# Designing a minibinder for a Heliorestis sensor kinase

An exposed β-strand poses a chemical problem: its backbone hydrogen bonds are already satisfied by water, so a binder must replace them and also fit the surrounding side chains. Here the strand lies beside a helix and loops that mix isoleucines with polar and charged residues. The target is a putative sensor histidine kinase from Heliorestis convoluta, possibly just one domain of it.

Target sequence: MENTRFLVKEKNKETEVQENLDRVMTHLNSIILEIRLYVHDLRPLRIEKGLLSDVIQERLHFLRRASSLLIDFSIQGEEPEELATQLKEDLLLIINESLTNAIRHARSTKVQIMLIYKAQGMHLSIHDNGIGISTLNKGGFGIASMIERASRIGGTLTIASPPEGGTKVEGFFPY

Starting 65-residue minibinder: MSWRELTREEIEEVLRRYGQEEVLRRLLNVKGYAAVNKRGATVYVFEARRPNGSPAALIIVEPPQ

In silico complex, binder last:
């Protein structure tokens, strides 16, 4: 029994080196993507004249090219043509912060984003498969920013570590 | 912002109100806190543990009435 363990241990050394290199590469790519996201967030947003959904698609196109993250984005309903600029800006910032949080979790491989336009407001859902959030770390500046944005536009927001894992951000934001 | 710790009854009521009953059923050691922010929104923060010991959290922003 003990001799079998030694043989398995030697075979696993090469696998451990490759896994460690993969982890290092994943962390470096996450840091690089975080810097790119931060720089991208400093650019002027052209939200006033465009549809919120179009601006989101541009952001997702950038993220899909900059990472190996699988991003599933679905839209239901029609975006109202006259959404307030402040509403669009705060929603975009909530979405950006949720995506940044998903990427910072080194083990996130997928994010699902759903946006549903209803008569009285819009529903947003963002769910990643990362390690989740902890109030012990307070989630950094991103969670406080999302709370402020939701409060400013009068929306309901839920940010959760679901029992099955990951982070889920949900909200309803009236027009 | 001044945080107030919620009683067990308050935790259960808020979680049910926001459709978060799974937290009560599937997570351990649930604690809850509430505060009102500068914009008048109520912010709830819940802390818990998964059965494997890892931390879990839930934050709810409720708009002012």
């Amino acid at each position: 029994m003990e001799n079998t363990r030694f043989l398995v241990k030697e075979k696993n050394k090469e696998t451990e080196v490759q896994e460690n290199l993969d982890r290092v590469m994943t962390h470096l790519n996450s840091i690089i993507l975080e810097i790119r996201l931060y720089v991208h967030d400093l650019r002027p947003l052209r939200i006033e004249k465009g549809l919120l959904s179009d601006v989101i698609q541009e952001r997702l196109h950038f993220l899909r090219r900059a990472s190996s993250l699988l991003i599933d984005f679905s839209i239901q309903g029609e975006e109202p043509e006259e959404l307030a600029t402040q509403l669009k800006e705060d929603l975009l910032l909530i979405i950006n912060e949720s995506l940044t949080n998903a990427i910072r979790h080194a083990r996130s491989t997928k994010v699902q984003i759903m946006l549903i336009y209803k008569a009285q407001g819009m529903h947003l859902s963002i769910h990643d498969n990362g390690i989740g959030i902890s109030t012990l770390n307070k989630g950094g500046f991103g969670i406080a920013s999302m709370i402020e944005r939701a409060s400013r536009i009068g929306g309901t927001l839920t940010i959760a570590s679901p029992p099955e894992g990951g982070t889920k951000v949900e909200g309803f934001f009236p027009y | 912002m001044s945080w107030r710790e919620l009683t067990r009854e308050e935790i259960e009521e808020v979680l049910r109100r926001y459709g978060q009953e799974e937290v009560l059923r599937r997570l351990l050691n649930v604690k809850g806190y509430a505060a009102v922010n500068k914009r008048g929104a109520t912010v709830y923060v819940f802390e818990a543990r998964r059965p494997n010991g890892s931390p879990a959290a839930l934050i709810i922003v409720e708009p002012p009435q």

All structures and binding outcomes here are computed, not measured in a laboratory.

At the start, the binder's third strand pairs with the target's through backbone hydrogen bonds, joining binder A57, I59 and V61 to target S161, I159 and L157, respectively. Each mutant makes one change to the template, the best binder so far.

## 1. E47H

Think of E47H as a neutral change for predicted binding. E47, on the binder's second strand, rests against target T135, whereas histidine finds no lasting partner. That contact appears dispensable, and the template keeps E47.

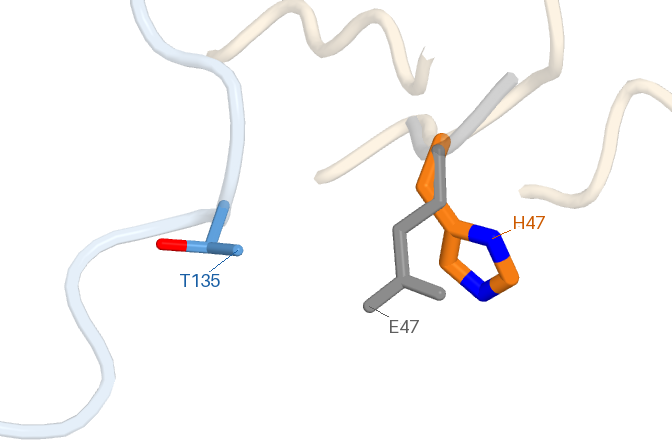
E47H near T135, with the old side chain gray, the new one orange and target residues blue. In every panel, a dashed line is a polar contact in that particular model; the discussion ignores those that don't recur across predictions.

## 2. A56L

Our model suggests that A56L greatly hinders recognition of the target. On the binder's third strand, alanine only grazes target I133 and S161, while leucine presses against S161. This modest difference does not explain so large a penalty. A56 stays.

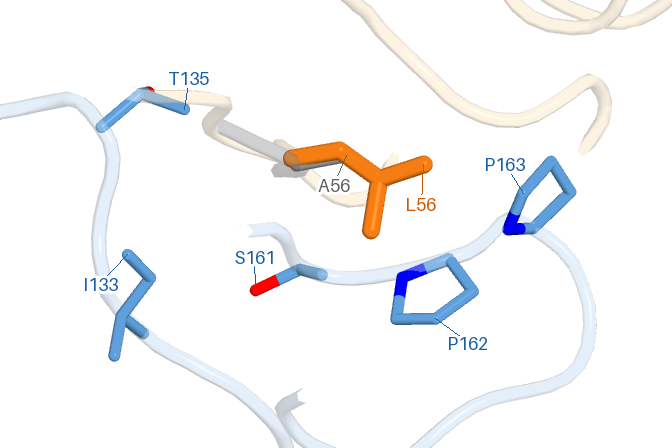
A56L with target I133, T135 and S161 to P163.

## 3. R16A

The R16A mutant is predicted to bind about as strongly as the template. Neither side chain at this first-helix position holds a contact with the target, which probably explains why removing the charge matters little. The change is not adopted.

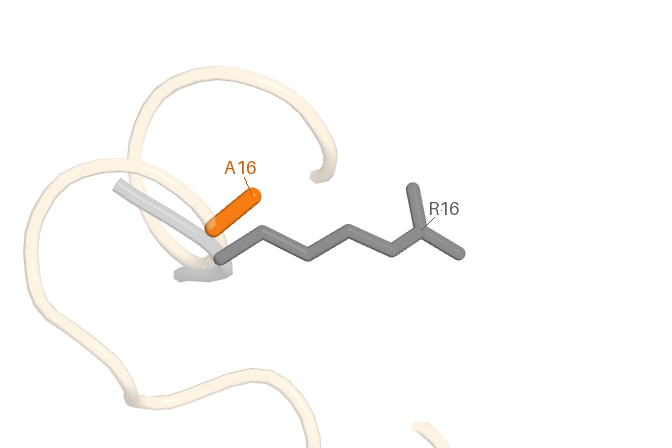
R16A, with no target residue near enough to draw.

## 4. E47L

Now, when it comes to E47L, predicted binding gets worse. Leucine gives up glutamate's contact with target T135 and makes no stable replacement. Histidine lost the same contact harmlessly, so that cannot be the whole explanation. This position may prefer a polar side chain, and E47 remains.

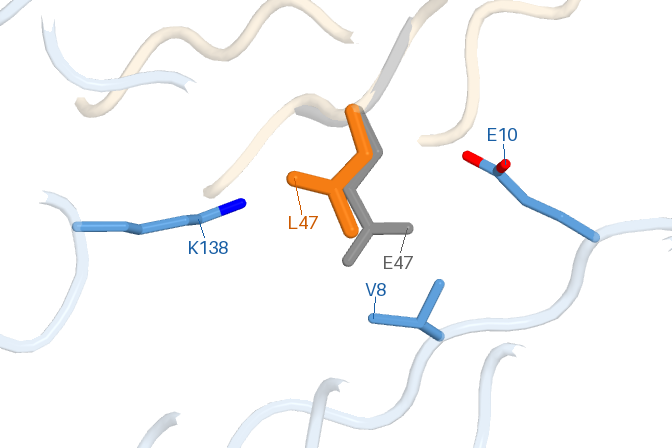
E47L, with the old binder overlaid on the new pose, and target V8, E10 and K138.

## 5. I59Y

In silico, I59Y should raise affinity for the target. Isoleucine, on the binder's third strand, leans on target I147. Tyrosine instead reaches target I133, I143 and I159, while preserving the backbone hydrogen bond to I159. A broad, rigid ring plausibly suits this hydrophobic patch because it can shield much of it from water. I59Y enters the template.

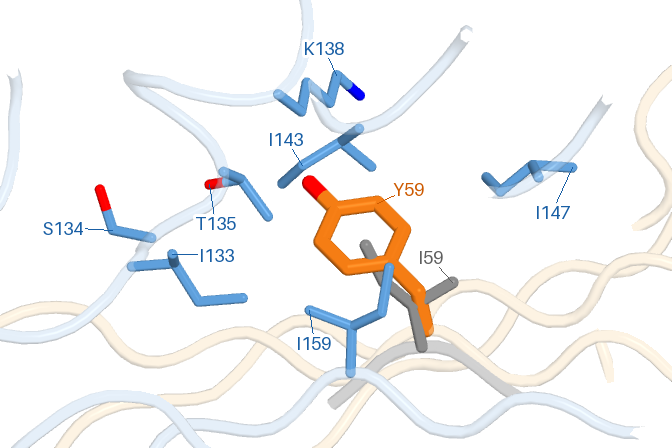
I59Y among target residues including I133, I143, I147 and I159.

## 6. I60V

Think of I60V as a downgrade to predicted binding. Both side chains only brush target L157 and T158, so the contacts offer no explanation. Neighbors along a strand point in opposite directions, and the lost carbon might support the binder's own packing on the face opposite Y59. I60 is retained.

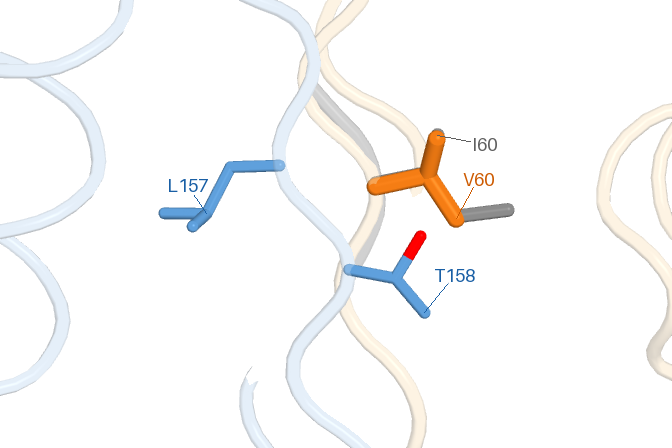
I60V beside target L157 and T158.

## 7. A57I

Our model suggests that A57I has little effect on recognition of the target. In the current template, this third-strand alanine sits against target I133, S134 and T135. Isoleucine only skims target I133, I159 and A160, and binder E47 loses touch with T135. The larger side chain brings no closer fit, and A57 stays.

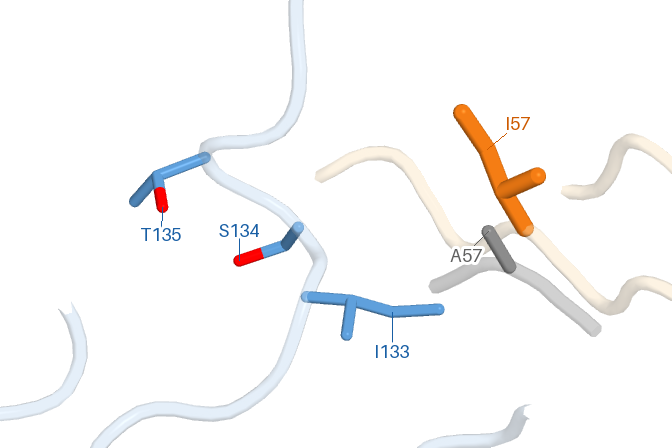
A57I beside target I133, S134 and T135.

## 8. Y59M

The Y59M mutant is expected to bind far less strongly than the template. Methionine keeps the backbone bond and the contacts with target I143 and I159, but exchanges I133 for L136 and I147. Binder V45 and A57 also meet target L136, while E47 leaves target T135 and A57 leaves target S134.

Plenty of hydrophobic contact therefore survives. A flexible chain may be a poor substitute for the ring, and the altered loop contacts may contribute. The template keeps Y59.

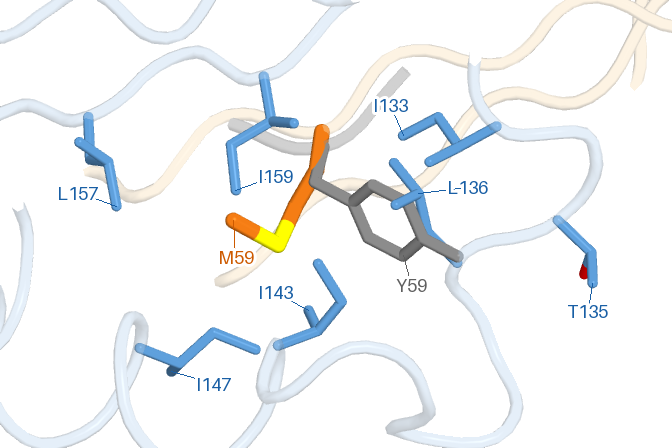
Y59M among target residues including I133, L136, I143, I147 and I159.

## 9. L58A

With L58A, predicted binding gets worse. Both leucine and alanine touch target A160 from the binder's third strand. The mutant even adds contacts, bringing binder Q20 and I60 against target T158 and binder Y59 against target I147. These apparently fail to compensate for leucine's larger nonpolar surface, so L58 remains.

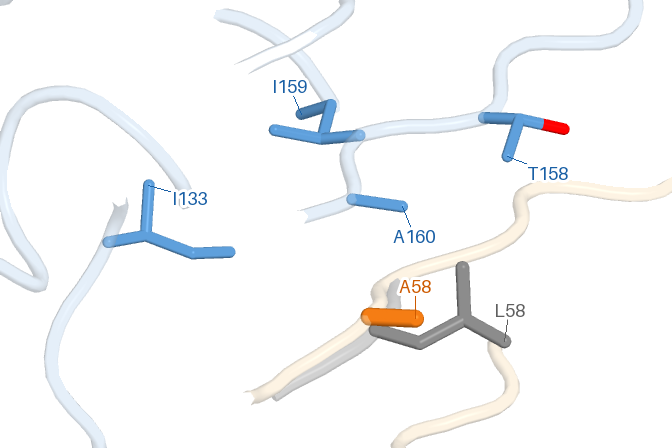
L58A with target I133, T158, I159 and A160.

## 10. Y18N

In silico, Y18N should increase affinity for the target. Tyrosine, on the binder's first helix, now only grazes target T156 and T158. Asparagine just brushes T158, while nearby binder Q20 settles against it.

Removing a poorly engaged ring may make room for Q20. However, that contact also appeared with L58A, so it is no guarantee of improvement. Y18N is carried forward.

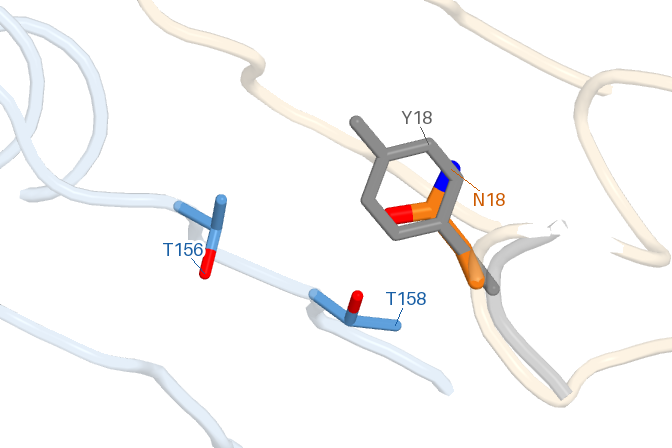
Y18N near target T156 and T158.

## 11. R39Y

Think of R39Y as an upgrade to predicted binding. From a binder loop, arginine lies against E148, S151 and R152 on the target helix. It forms a salt bridge with E148 but also brings positive charge close to R152.

Tyrosine covers the same residues and hydrogen-bonds to E148. It probably benefits from keeping a polar link and a broad surface without the repulsion, a reminder to judge a salt bridge together with its neighbors. R39Y joins the template.

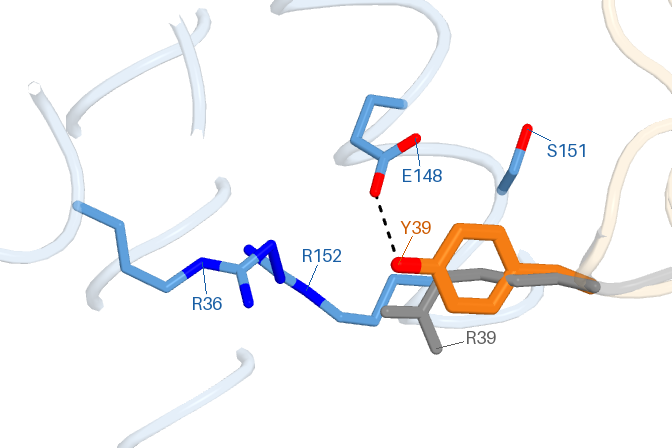
R39Y, with the old binder overlaid on the new pose, and target R36, E148, S151 and R152.

## 12. L58K

Our model suggests that L58K severely hinders recognition of the target. Lysine still touches target A160, but other template contacts disappear. Binder E22 leaves target P163, and binder R26 and R50 lose their hydrogen bonds to the backbone of target S161 and I133, respectively.

A charge at this nonpolar contact may unsettle the surrounding interface. Together with L58A, this suggests a need for both size and hydrophobicity. L58 stays.

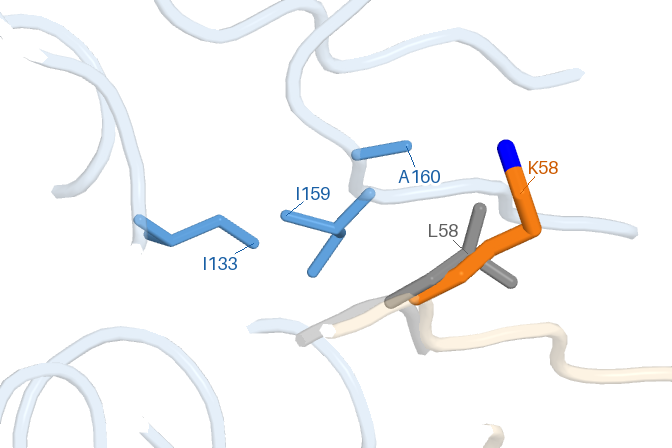
L58K with target I133, I159 and A160.

## 13. Y39V

The Y39V mutant is predicted to bind much more weakly than the template. Valine retains contact with target S151 but loses E148, including the hydrogen bond, and R152. Binder P55 also leaves target S134. Valine is uncharged too, so avoiding repulsion seems insufficient without reach and a hydrogen-bond donor. Y39 is retained.

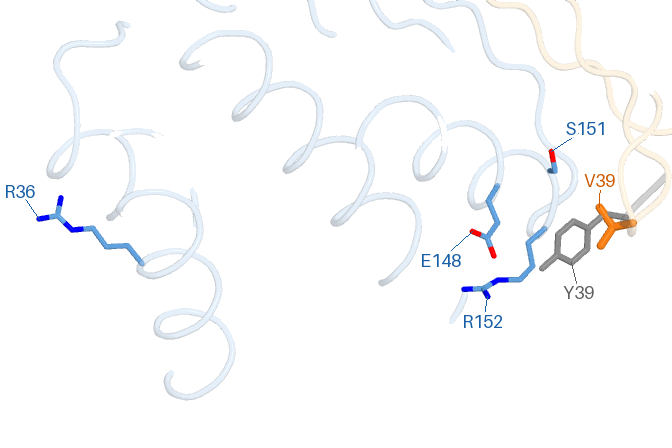
Y39V with target R36, E148, S151 and R152.

## 14. A56H

When it comes to A56H, predicted binding stays about where it was. Alanine lightly touches target I133 and S134, whereas histidine rests on S161. Binder R50 loses its hydrogen bond to target I133, and binder P55 loses contact with target S134.

Leucine also met S161, in an earlier template, so bulk alone is unlikely to explain its penalty. Shape or polarity may matter. The template keeps A56.

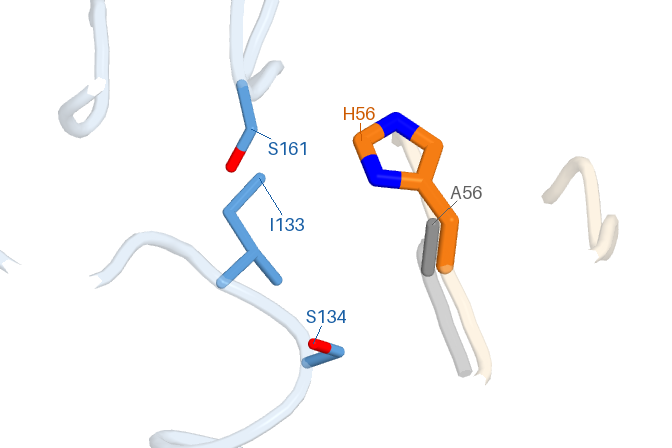
A56H beside target I133, S134 and S161.

## 15. R50K

In silico, R50K should leave affinity roughly unchanged. Arginine, on the binder's second strand, donates a hydrogen bond to the backbone of target I133. Lysine keeps the charge but makes no persistent contact. As A56H also suggested, this bond seems to contribute little, perhaps because water competes for it. R50 stays.

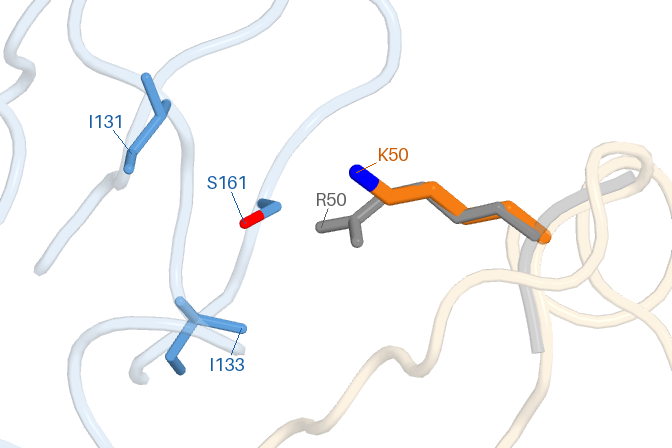
R50K near target I131, I133 and S161.

## 16. Y59I

Think of Y59I as a step down in predicted binding. The template's tyrosine now spans target I133, I143, I147 and I159. Isoleucine preserves the backbone bond to I159, but its side chain meets only I147. Reversing the earlier change supports the value of the ring's wider coverage, and Y59 remains.

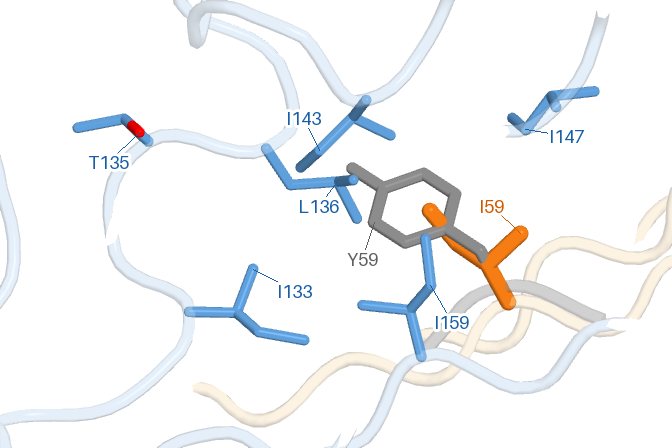
Y59I among target residues including I133, I143, I147 and I159.

## 17. Y59R

Our model suggests that Y59R sharply impairs recognition of the target. Arginine keeps the backbone bond but, of tyrosine's isoleucine partners, rests only against I147. Binder R26 and R50 also lose their hydrogen bonds to the target backbone. Despite its length, arginine covers the patch poorly, and its charge is probably costly among hydrocarbons. Y59 is kept.

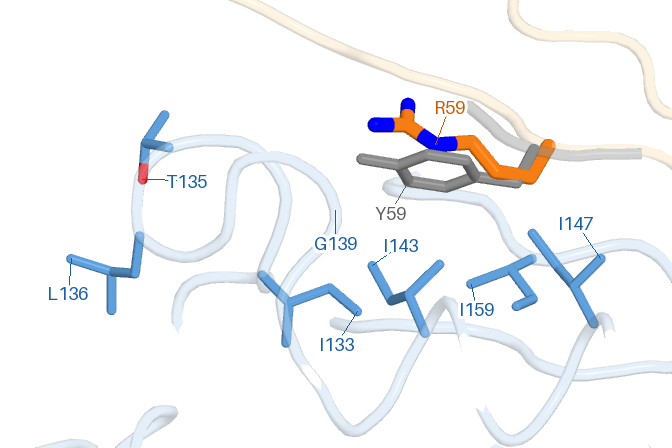
Y59R among target residues including I133, I143, I147 and I159.

## What the target wants from a binder

The best design combines I59Y, Y18N and R39Y. It is predicted to bind far better than the starting design, with a confidently modelled interface.

Final sequence: MSWRELTREEIEEVLRRNGQEEVLRRLLNVKGYAAVNKYGATVYVFEARRPNGSPAALYIVEPPQ

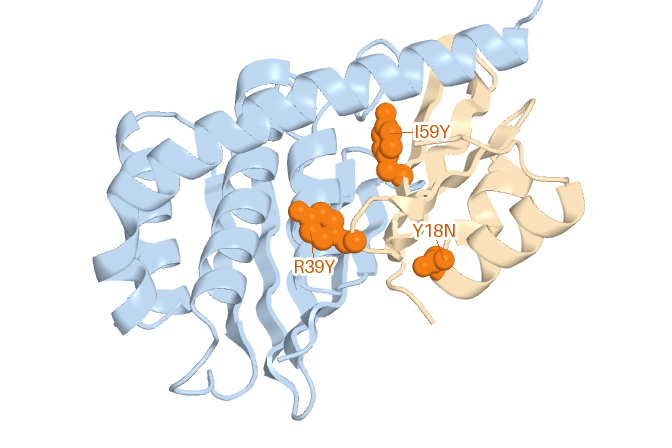
The final complex, with the target pale blue, the binder pale orange and the changed side chains as orange spheres.

The predictions favor a paired strand supported by well-fitted side chains. Binder Y59 and V61 hydrogen-bond to the backbone of target I159 and L157. Binder V43 and V61 cover target I147, N37 hydrogen-bonds to target S151, and R26 reaches target S161 and P163, although these binder residues were never varied.

At binder position 59, the predictions favor an aromatic ring across the target's isoleucine patch. At 39, they favor a long, neutral hydrogen-bond donor that reaches target E148 without repelling R152. Tyrosine is the best residue tried at both. Leucine is preferred at 58, isoleucine at 60, and asparagine over tyrosine at 18, while the changes tried at 16, 50 and 57 make little difference.

The predictions argue against positive charge at binder positions 58 and 59, methionine or isoleucine at 59, smaller side chains at 39, 58 and 60, and leucine at 47 or 56.